Designing a nanobody against a bacterial nucleotidyltransferase

The target, a bacterial nucleotidyltransferase or possibly one domain of it: MFQRSPQQTDRLLELLHDAGVEFVVVGGVAAICHGSSTMTSDLDIAAPMTIENVEKLMAALRPHHPRHVTRPDLGVICDPVEYLAGFRMLLIETDLGRLDVLREVQPIGPVQALETVQFQLLEGKTFHVIGLEQLIEIKAFVGRPKDRIVEAELRALREQQHRS

The starting nanobody, numbered sequentially like the target rather than by an antibody scheme: QVQLQESGGGLVQAGGSLRLSCAASGISLRTSNAAWYRQTPGKQRERIAIILSDGSTQYVDSVKGRFTISRDDAKNTMYLQMNSLIPEDTAVYYCNLHNLGRNGVENFWGRGTQVTVSS

Predicted complex (target, then binder):
């Protein structure tokens, strides 16, 4: 049965953090961190697709029945870690909601090219979030009508930033 | 049971100052973006200042240089210092907390406090 679970982004973030997964928050949640009023229903992260990192990721997700969004007929992901680490992106549905894992973020590049800011998104826990400048570049690159709306909002937020 | 309690509003002469406070309970300011909005009759609620969870601040042009948003995480309270007030600042001021929750995103609002600036 291919039921979509309610999105529990706070629990997904806690799960990944506590498992020691290396990642950077991108996408809609990153926009919210920078003050956007946008709505989001997915958690998007950029992550090194190393064997070690993918092992930590999949071990953390296992109790929550991770499935490939594009192949719900295959059931819970049981692919070898080496195979998963080769993907450009992993689009995962879990009992805690949707998690998209990106090896690279266009037009910027791999995780190492991301400039990050730390936010305390959960009590006592900080997360690396993509910086505002690169997030604007990503929205401009994607260019869909909804992304241009968010791009315009983010550019306005950048102009509103107070230098201290 | 999240509660946001605004205080500090009232009547003030043009050129004067007010300090608004928003005390939060049931939610941590540390994990939230905290903002002040204002609304005049017949218009949509406008965000005028925000302090992000990392401490950085943003202001709309109409208040930049006159208003200062701040937070005291130990008291779980945010503030808006409003200086050089003009009649156009007359509005209901709302505090807002925005964080991640079990359904993705949660927004919490205070009941509002009236600020009236007389000429």
């Amino acid at each position: 049965m291919f039921q979509r679970s309610p999105q529990q982004t706070d629990r997904l973030l806690e799960l990944l953090h506590d498992a020691g997964v290396e990642f950077v928050v991108v996408g809609g949640v990153a926009a919210i961190c920078h003050g956007s009023s946008t709505m989001t229903s997915d958690l998007d992260i950029a992550a090194p697709m190393t064997i070690e990192n993918v092992e930590k990721l999949m071990a953390a997700l296992r109790p929550h029945h991770p499935r490939h969004v594009t192949r719900p007929d295959l059931g819970v992901i049981c692919d070898p870690v080496e195979y998963l680490a080769g993907f450009r992106m992993l689009l995962i549905e879990t009992d805690l909601g949707r998690l998209d894992v990106l090896r690279e973020v266009q037009p910027i590049g791999p995780v190492q090219a991301l400039e990050t800011v730390q936010f305390q998104l959960l009590e006592g826990k900080t997360f690396h979030v993509i910086g505002l400048e690169q997030l604007i570049e990503i929205k401009a690159f994607v260019g869909r009508p909804k992304d241009r709306i968010v791009e315009a909002e983010l550019r306005a937020l950048r102009e509103q930033q107070h230098r201290s | 049971q999240v509660q946001l309690q605004e205080s500090g509003g009232g009547l003030v002469q043009a050129g004067g100052s007010l300090r608004l406070s928003c005390a939060a309970s049931g939610i941590s300011l540390r994990t939230s973006n905290a903002a002040w909005y204002r609304q005049t009759p017949g218009k949509q609620r406008e965000r005028i200042a925000i302090i992000l969870s990392d401490g950085s601040t943003q202001y709309v042009d109409s208040v930049k240089g006159r208003f200062t948003i701040s937070r005291d995480d130990a008291k779980n309270t945010m503030y808006l210092q409003m200086n050089s007030l003009i009649p156009e600042d007359t509005a209901v001021y709302y505090c807002n907390l925005h964080n991640l929750g079990r359904n993705g995103v949660e927004n919490f609002w205070g009941r509002g406090t009236q600020v009236t600036v007389s000429s």

None of these binders has been made or tested, and every structure and binding effect here is a prediction.

1. Q: With the starting nanobody as the parent, what happens when Thr31→Gly in CDR1 is combined with Arg102→Gly in CDR3? A: Predicted affinity falls sharply, and the model cannot place the mutant with confidence. In the parent, Thr31 packs against the target's Gln120, Leu121 and Leu122, while Arg102 rests on the target's Arg11 despite their shared positive charge. Glycine removes both side chains and may loosen both loops, but neither replacement can be blamed individually.

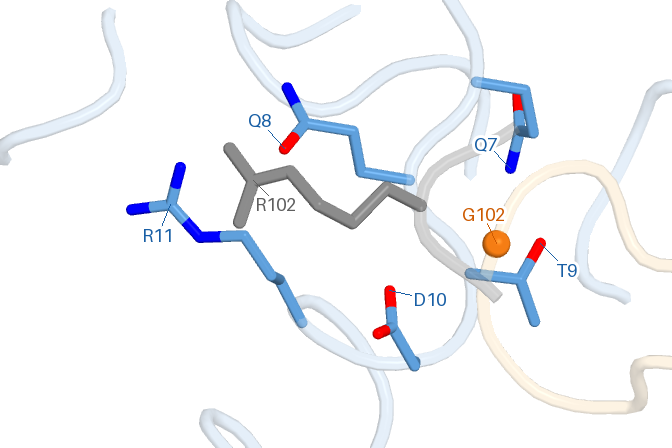
Arg102→Gly beside target residues Gln7 to Arg11, with the old side chain in gray, the new one in orange and the target's residues in blue. Throughout, dashed lines are the polar contacts of just the one model drawn; the text goes by what most predictions agree on, which may be fewer bonds.

2. Q: How does the nanobody respond to Ser53→Met in CDR2 together with His98→Phe in CDR3? A: This mutant ranks far lower than the parent and has no reliable binding pose. Ser53 only grazes the target's Phe119 and Gln120, and His98 leans on the target's Ile32. Both newcomers are larger and more hydrophobic, so crowding is plausible, though it could arise at either site.

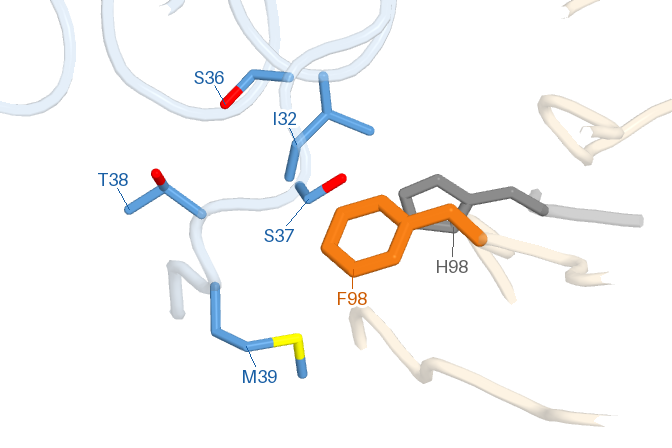
His98→Phe with the target's Ile32 and Ser36 to Met39.

3. Q: What does Gly101→Asn do in CDR3? A: By the model, it makes the nanobody much less likely to bind. The parent's Gly101 brushes the target's Gln8, Thr9 and Asp10, and the mutant yields no trustworthy complex to compare. Those faint contacts do not explain the loss, although the loop, with its present sequence, may struggle to accommodate a side chain here.

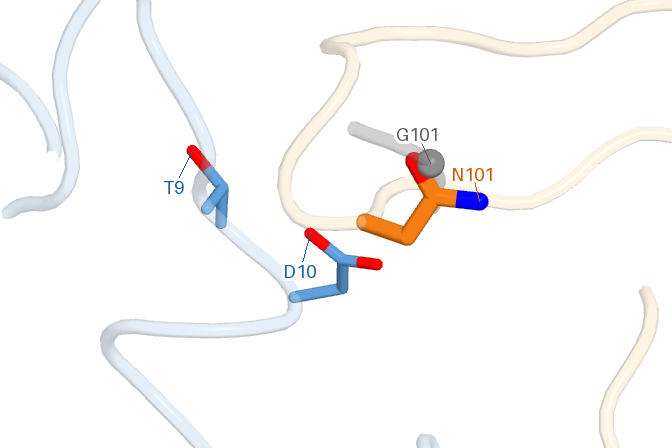
Gly101→Asn near the target's Thr9 and Asp10, with the mutant laid onto the parent's pose.

4. Q: What comes of Arg30→Tyr in CDR1? A: Predicted binding is reduced. Arg30 makes only glancing contact with the target's Gln120 and Glu123, whereas tyrosine packs against both and hydrogen-bonds to Glu123. However, the binder's Ser28 loses its own hydrogen bond to that glutamate, and a positive charge disappears from beside it. The new contacts apparently do not repay those costs.

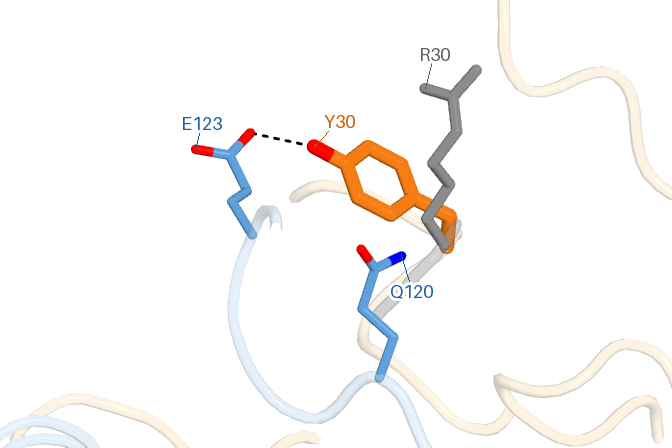
Arg30→Tyr beside the target's Gln120 and Glu123.

5. Q: How does Gly104→Arg in CDR3 fare? A: It is expected to reduce affinity greatly. In the parent, the backbone of Gly104 hydrogen-bonds to the backbone of the target's Gln7, while the mutant's position on the target is uncertain. Arginine can make backbone hydrogen bonds too, so the likelier difficulty is its bulk, or a loop shape that depends on glycine's flexibility.

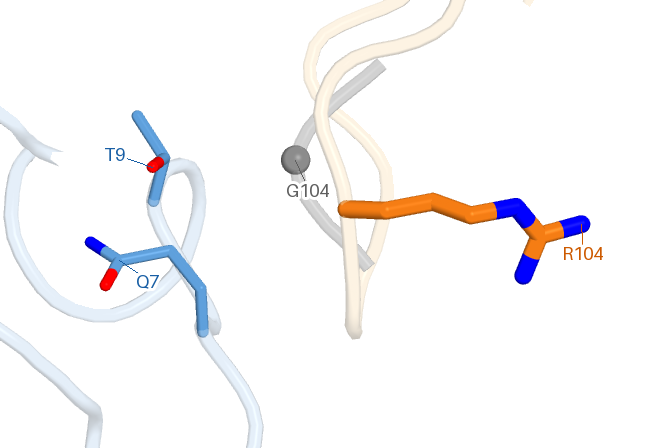
Arg104 in the Gly104→Arg mutant, with the target's Gln7 and Thr9.

6. Q: What is the effect of Ser53→Val in CDR2? A: The mutant ranks far below the parent. Serine's light contact with the target's Phe119 and Gln120 becomes an equally light one with Gln120 and Leu121. Elsewhere, the binder's Val105 gains packing on the target's Met39, but the binder's Tyr59 and Lys64 lose their hydrogen bonds to the backbone of the target's Gln160 and Glu159, respectively. Such distant changes suggest that the branched side chain shifts how the nanobody sits.

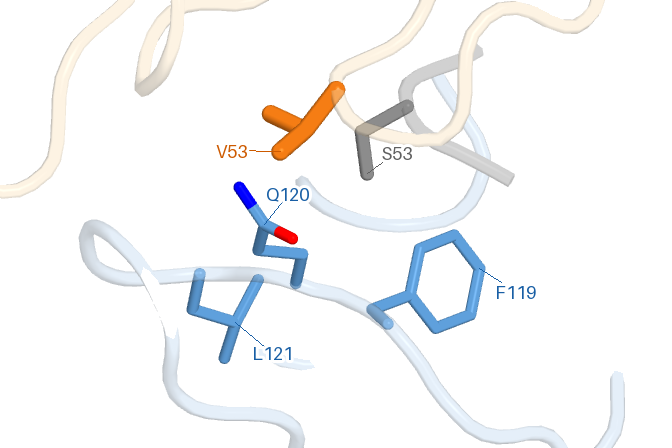
Ser53→Val next to the target's Phe119, Gln120 and Leu121.

7. Q: Where does Leu100→Val in CDR3 leave the design? A: Predicted affinity drops steeply, and no dependable pose emerges. Leu100 packs against the target's Val29 and Leu121, a hydrophobic pair well suited to it. Valine is also hydrophobic, but it is shorter and branches closer to the backbone, so it probably cannot reach far enough to fill the same space.

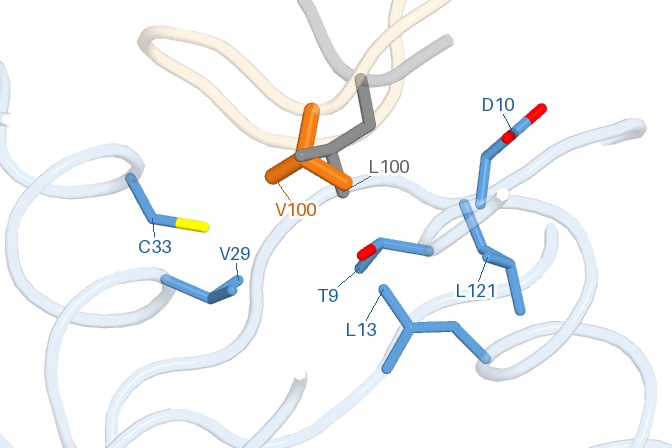
Leu100→Val among target residues including Leu13, Val29, Cys33 and Leu121.

8. Q: What follows from Ser28→Asn in CDR1? A: The mutant is less likely to bind, by the model. Ser28 hydrogen-bonds to the target's Glu123, which asparagine hardly reaches, and new packing between the binder's Arg102 and the target's Gln8 does not make up the difference. Both side chains can donate hydrogen bonds, but serine's short hydroxyl seems better positioned for this carboxylate.

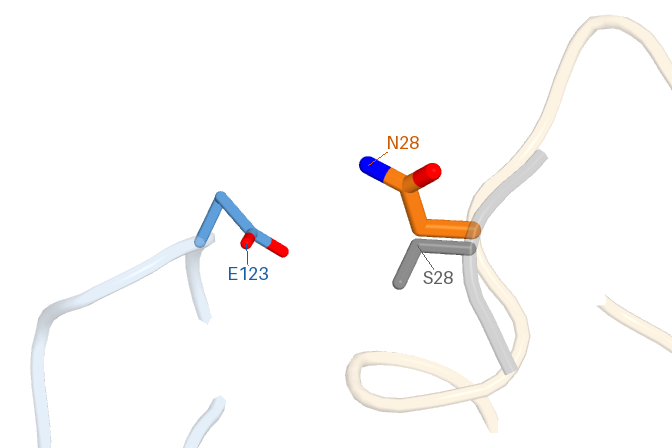
Ser28→Asn beside the target's Glu123.

9. Q: What happens with Asp54→Pro in CDR2? A: Predicted binding improves, and this mutant becomes the parent. Asp54 packs on the target's Phe119; proline keeps that contact and extends it to Val117. The binder's Asn33 also gains a hydrogen bond to the backbone of the target's Cys33, although the binder's Gly104 loses its backbone bond to the target's Gln7. A nonpolar ring probably suits this hydrophobic stretch of strand better than a carboxylate does, and it may stiffen the loop as well.

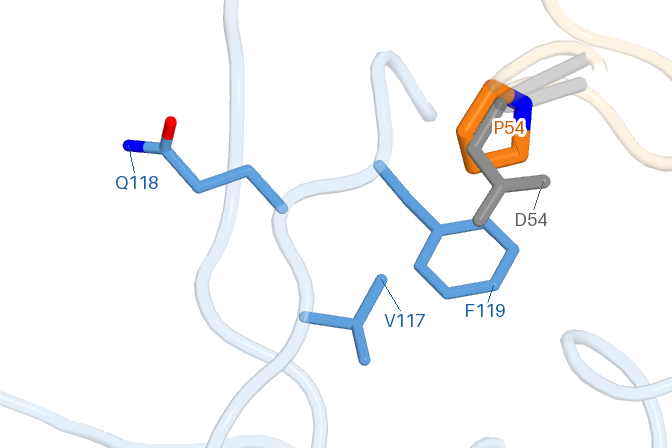
Asp54→Pro against the target's Val117, Gln118 and Phe119.

10. Q: On the Pro54 parent, what does Leu52→Asn do in CDR2? A: It ranks much lower. Leucine packs against the target's His34, whereas asparagine contacts the target's Phe119 instead. The binder's Asn33 and Gln58 also lose their hydrogen bonds to the backbone of the target's Cys33 and His34, respectively. Leucine's fit against the histidine may be what holds these neighboring polar contacts in place.

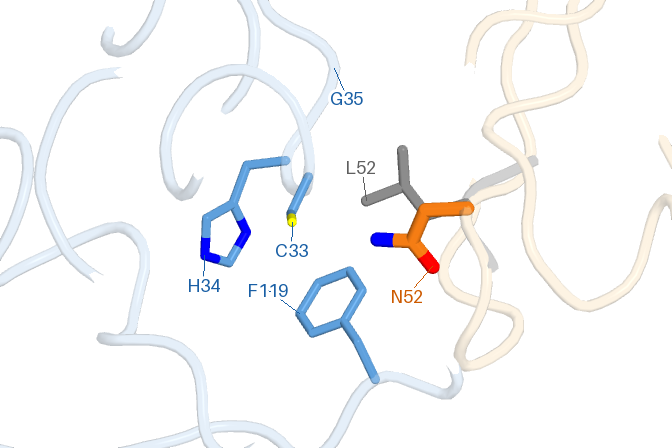
Leu52→Asn with the target's Cys33, His34, Gly35 and Phe119.

11. Q: And what about Leu52→Phe at the same position? A: A large fall in affinity is predicted. Phenylalanine still packs on the target's His34, but the binder's Gln58 loses both its hydrogen bond to that residue's backbone and its packing on the target's Leu157. The backbone bond between the binder's Thr57 and the target's His162 goes too. With a polar and an aromatic replacement both ranking far lower, the site seems to need leucine's shape as well as its hydrophobicity.

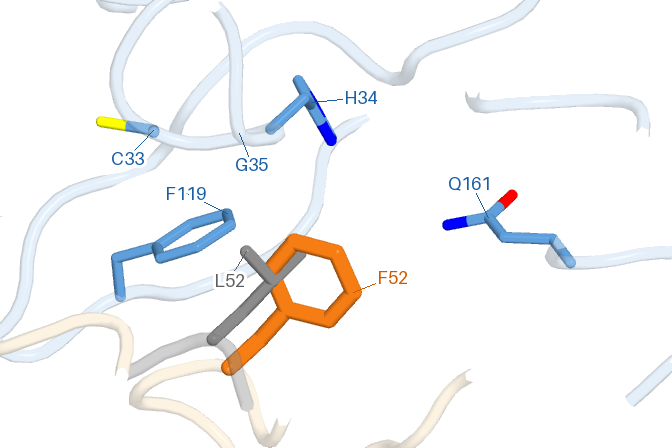
Leu52→Phe among the target's Cys33, His34, Gly35, Phe119 and Gln161.

12. Q: What does Thr57→Ser in CDR2 change? A: Predicted binding is essentially unchanged, and the parent keeps its threonine. Either residue forms the same backbone-to-backbone hydrogen bond with the target's His162. Because that contact uses the main chain, threonine's extra methyl group appears to matter little.

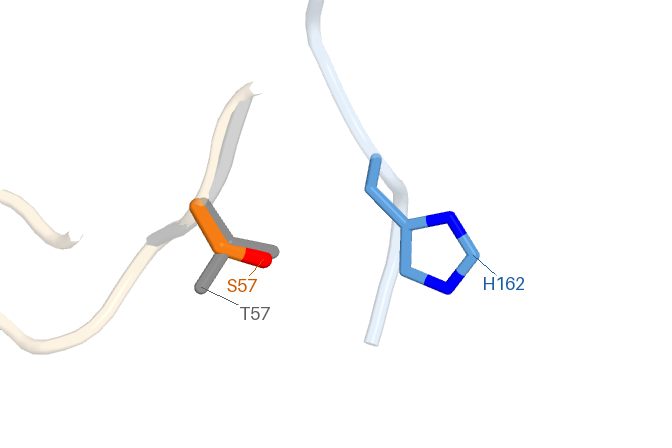
Thr57→Ser next to the target's His162.

13. Q: How do Arg30→Ser in CDR1 and Leu100→Thr in CDR3 fare together? A: The model finds this mutant far less likely to bind and cannot settle on a pose. In the current parent, Arg30 packs on the target's Gln120, and Leu100 on the target's Val29 and Leu121. Both replacements shorten a side chain, and threonine brings a hydroxyl to a hydrophobic patch. The valine result makes position 100 a reasonable suspect, but this pair does not separate the two effects.

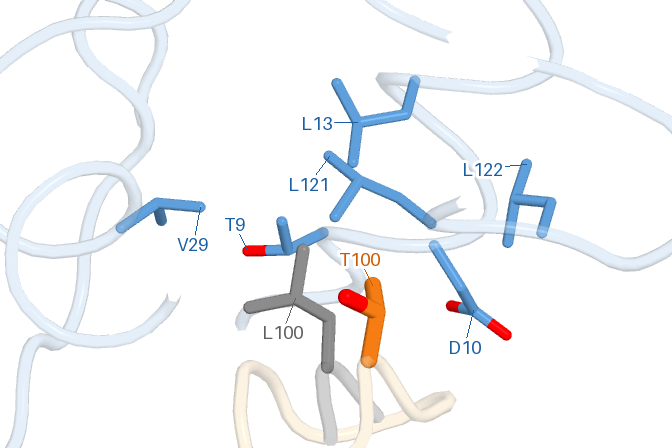
Leu100→Thr among target residues including Leu13, Val29, Leu121 and Leu122.

14. Q: What results from combining Arg102→Thr and Val105→Arg in CDR3? A: Predicted affinity rises, and both replacements are carried forward. Arg102 lies close to the target's like-charged Arg11, while threonine makes no persistent target contact. Val105 packs on the target's Ile32, while the new arginine hydrogen-bonds to the backbone of the target's Gln7. The binder's Gly101 also gains a backbone-to-backbone hydrogen bond with the target's Asp10. Relief of repulsion and the new bonds may all help, so neither replacement earns the credit alone.

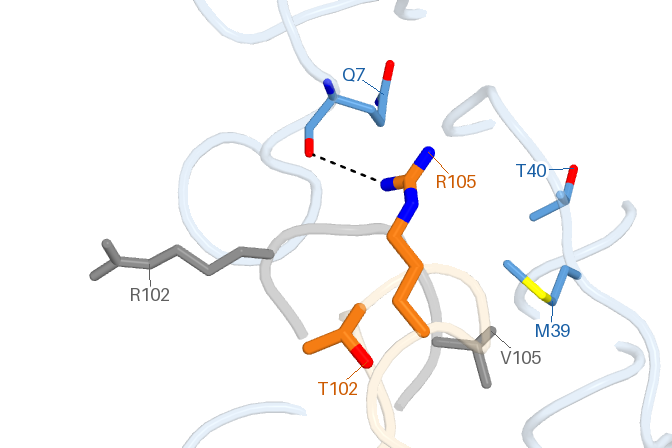
Arg102→Thr and Val105→Arg with the target's Gln7, Met39 and Thr40, showing the old binder laid onto the new pose.

15. Q: With the altered CDR3 in place, what does the reversion Pro54→Asp do in CDR2? A: It is expected to reduce affinity, so proline stays. Both residues pack against the target's Phe119 here, and the contacts alone do not explain the difference. Still, proline outranks aspartate in two backgrounds, which fits a preference for a rigid, uncharged residue beside that aromatic ring.

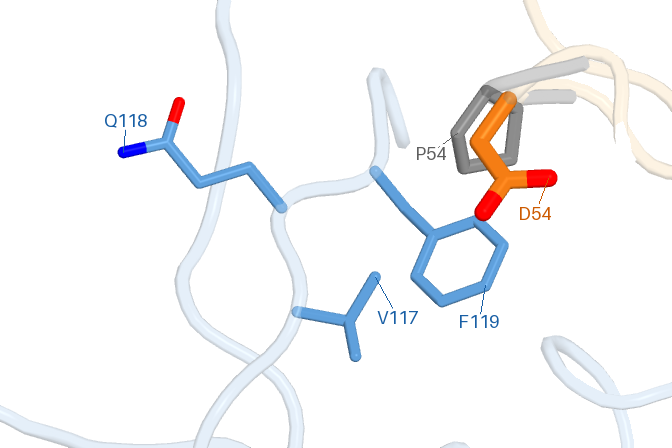
Pro54→Asp beside the target's Val117, Gln118 and Phe119.

16. Q: How does Gly101→Asn in CDR3 fare in the current parent? A: The mutant ranks higher and becomes the new parent. Asparagine keeps glycine's backbone hydrogen bond with the target's Asp10, adds packing against that residue, and hydrogen-bonds to the backbone of the target's Leu121. The binder's Arg30 also regains packing on the target's Gln120. This same replacement ranks far lower in the starting nanobody. The intervening changes, perhaps especially those in CDR3, seem to position the loop so that the amide can find a partner.

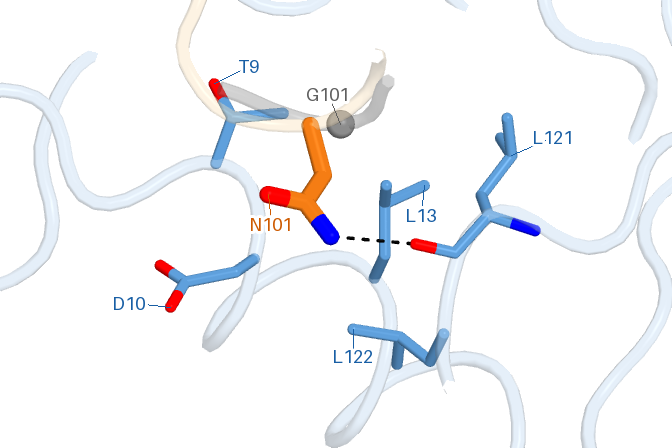
Gly101→Asn among the target's Thr9, Asp10, Leu13, Leu121 and Leu122.

17. Q: What does Ser53→Val in CDR2 do now that Asn101 is present? A: Predicted binding is greatly reduced, and serine is retained. Ser53 packs on the target's Phe119, whereas valine packs on Leu121. The binder's His98 gains packing on the target's Ile32 and Ser37 and a hydrogen bond to the backbone of Ser36. But CDR1 loosens: Ser28 loses its hydrogen bond to the target's Glu123, and Arg30 and Thr31 no longer pack on the target's Gln120. Valine again seems to displace the nanobody, costing contacts well beyond its own position.

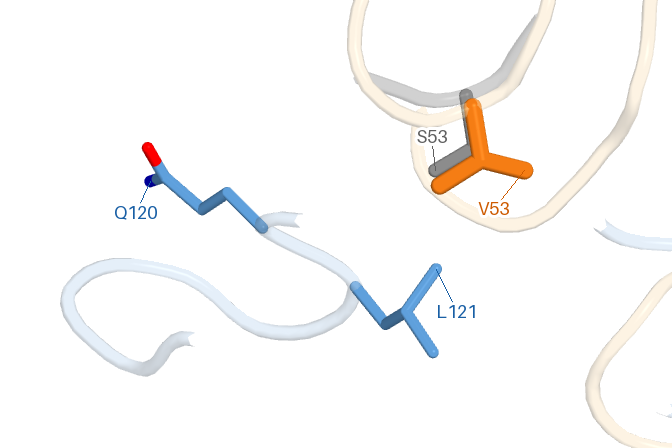
Ser53→Val near the target's Gln120 and Leu121, with the old binder laid onto the new pose.

The best design overall is mutant 16, which carries Asp54→Pro, Gly101→Asn, Arg102→Thr and Val105→Arg. It ranks far higher than the starting nanobody, and its interface is predicted with confidence.

Its sequence: QVQLQESGGGLVQAGGSLRLSCAASGISLRTSNAAWYRQTPGKQRERIAIILSPGSTQYVDSVKGRFTISRDDAKNTMYLQMNSLIPEDTAVYYCNLHNLNTNGRENFWGRGTQVTVSS

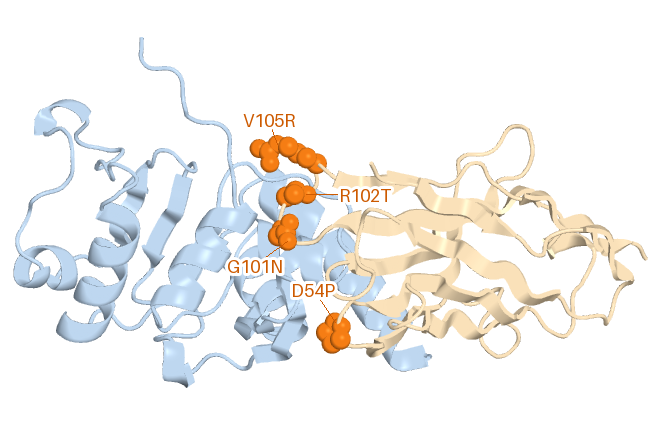
The final complex, with the target in pale blue, the binder in pale orange and the side chains that differ from the start as orange spheres.

So what does this target want? The predictions favor closely fitted packing around its Ile32 to His34 and Phe119 to Leu122. In the final binder, Leu100 lies against the target's Ile32, Cys33, Phe119 and Leu121, and Leu52 against His34; leucine is preferred at both positions. A small Ser53 and a rigid Pro54 meet the target's Phe119, while Thr31 covers its Gln120 to Leu122. The binder's Gln58 adds packing on the target's Leu157, Gln160 and Gln161.

Around that core, the model favors well-placed polar groups. The target's Glu123 takes a hydrogen bond from the binder's Ser28 and a salt bridge from Arg30. The binder's Asn33 and Arg47 bond to the target's backbone at Ile32, Cys33 and Gly35. In CDR3, Asn101 links the target's Asp10 and Leu121, and Asn103 bonds to its Thr9, Thr40 and Asp42, although Asn103 itself is never varied. Asparagine at 101 is favored only in the background containing Pro54, Thr102 and Arg105.

The predictions argue against shortening the binder's Leu100, making position 52 polar or aromatic, putting valine at 53 or aspartate at 54, and replacing Gly104 with arginine. They also disfavor replacements that cost Ser28 its bond to the target's Glu123. Keeping positive charge away from the target's Arg11 looks sensible, though that benefit is never isolated.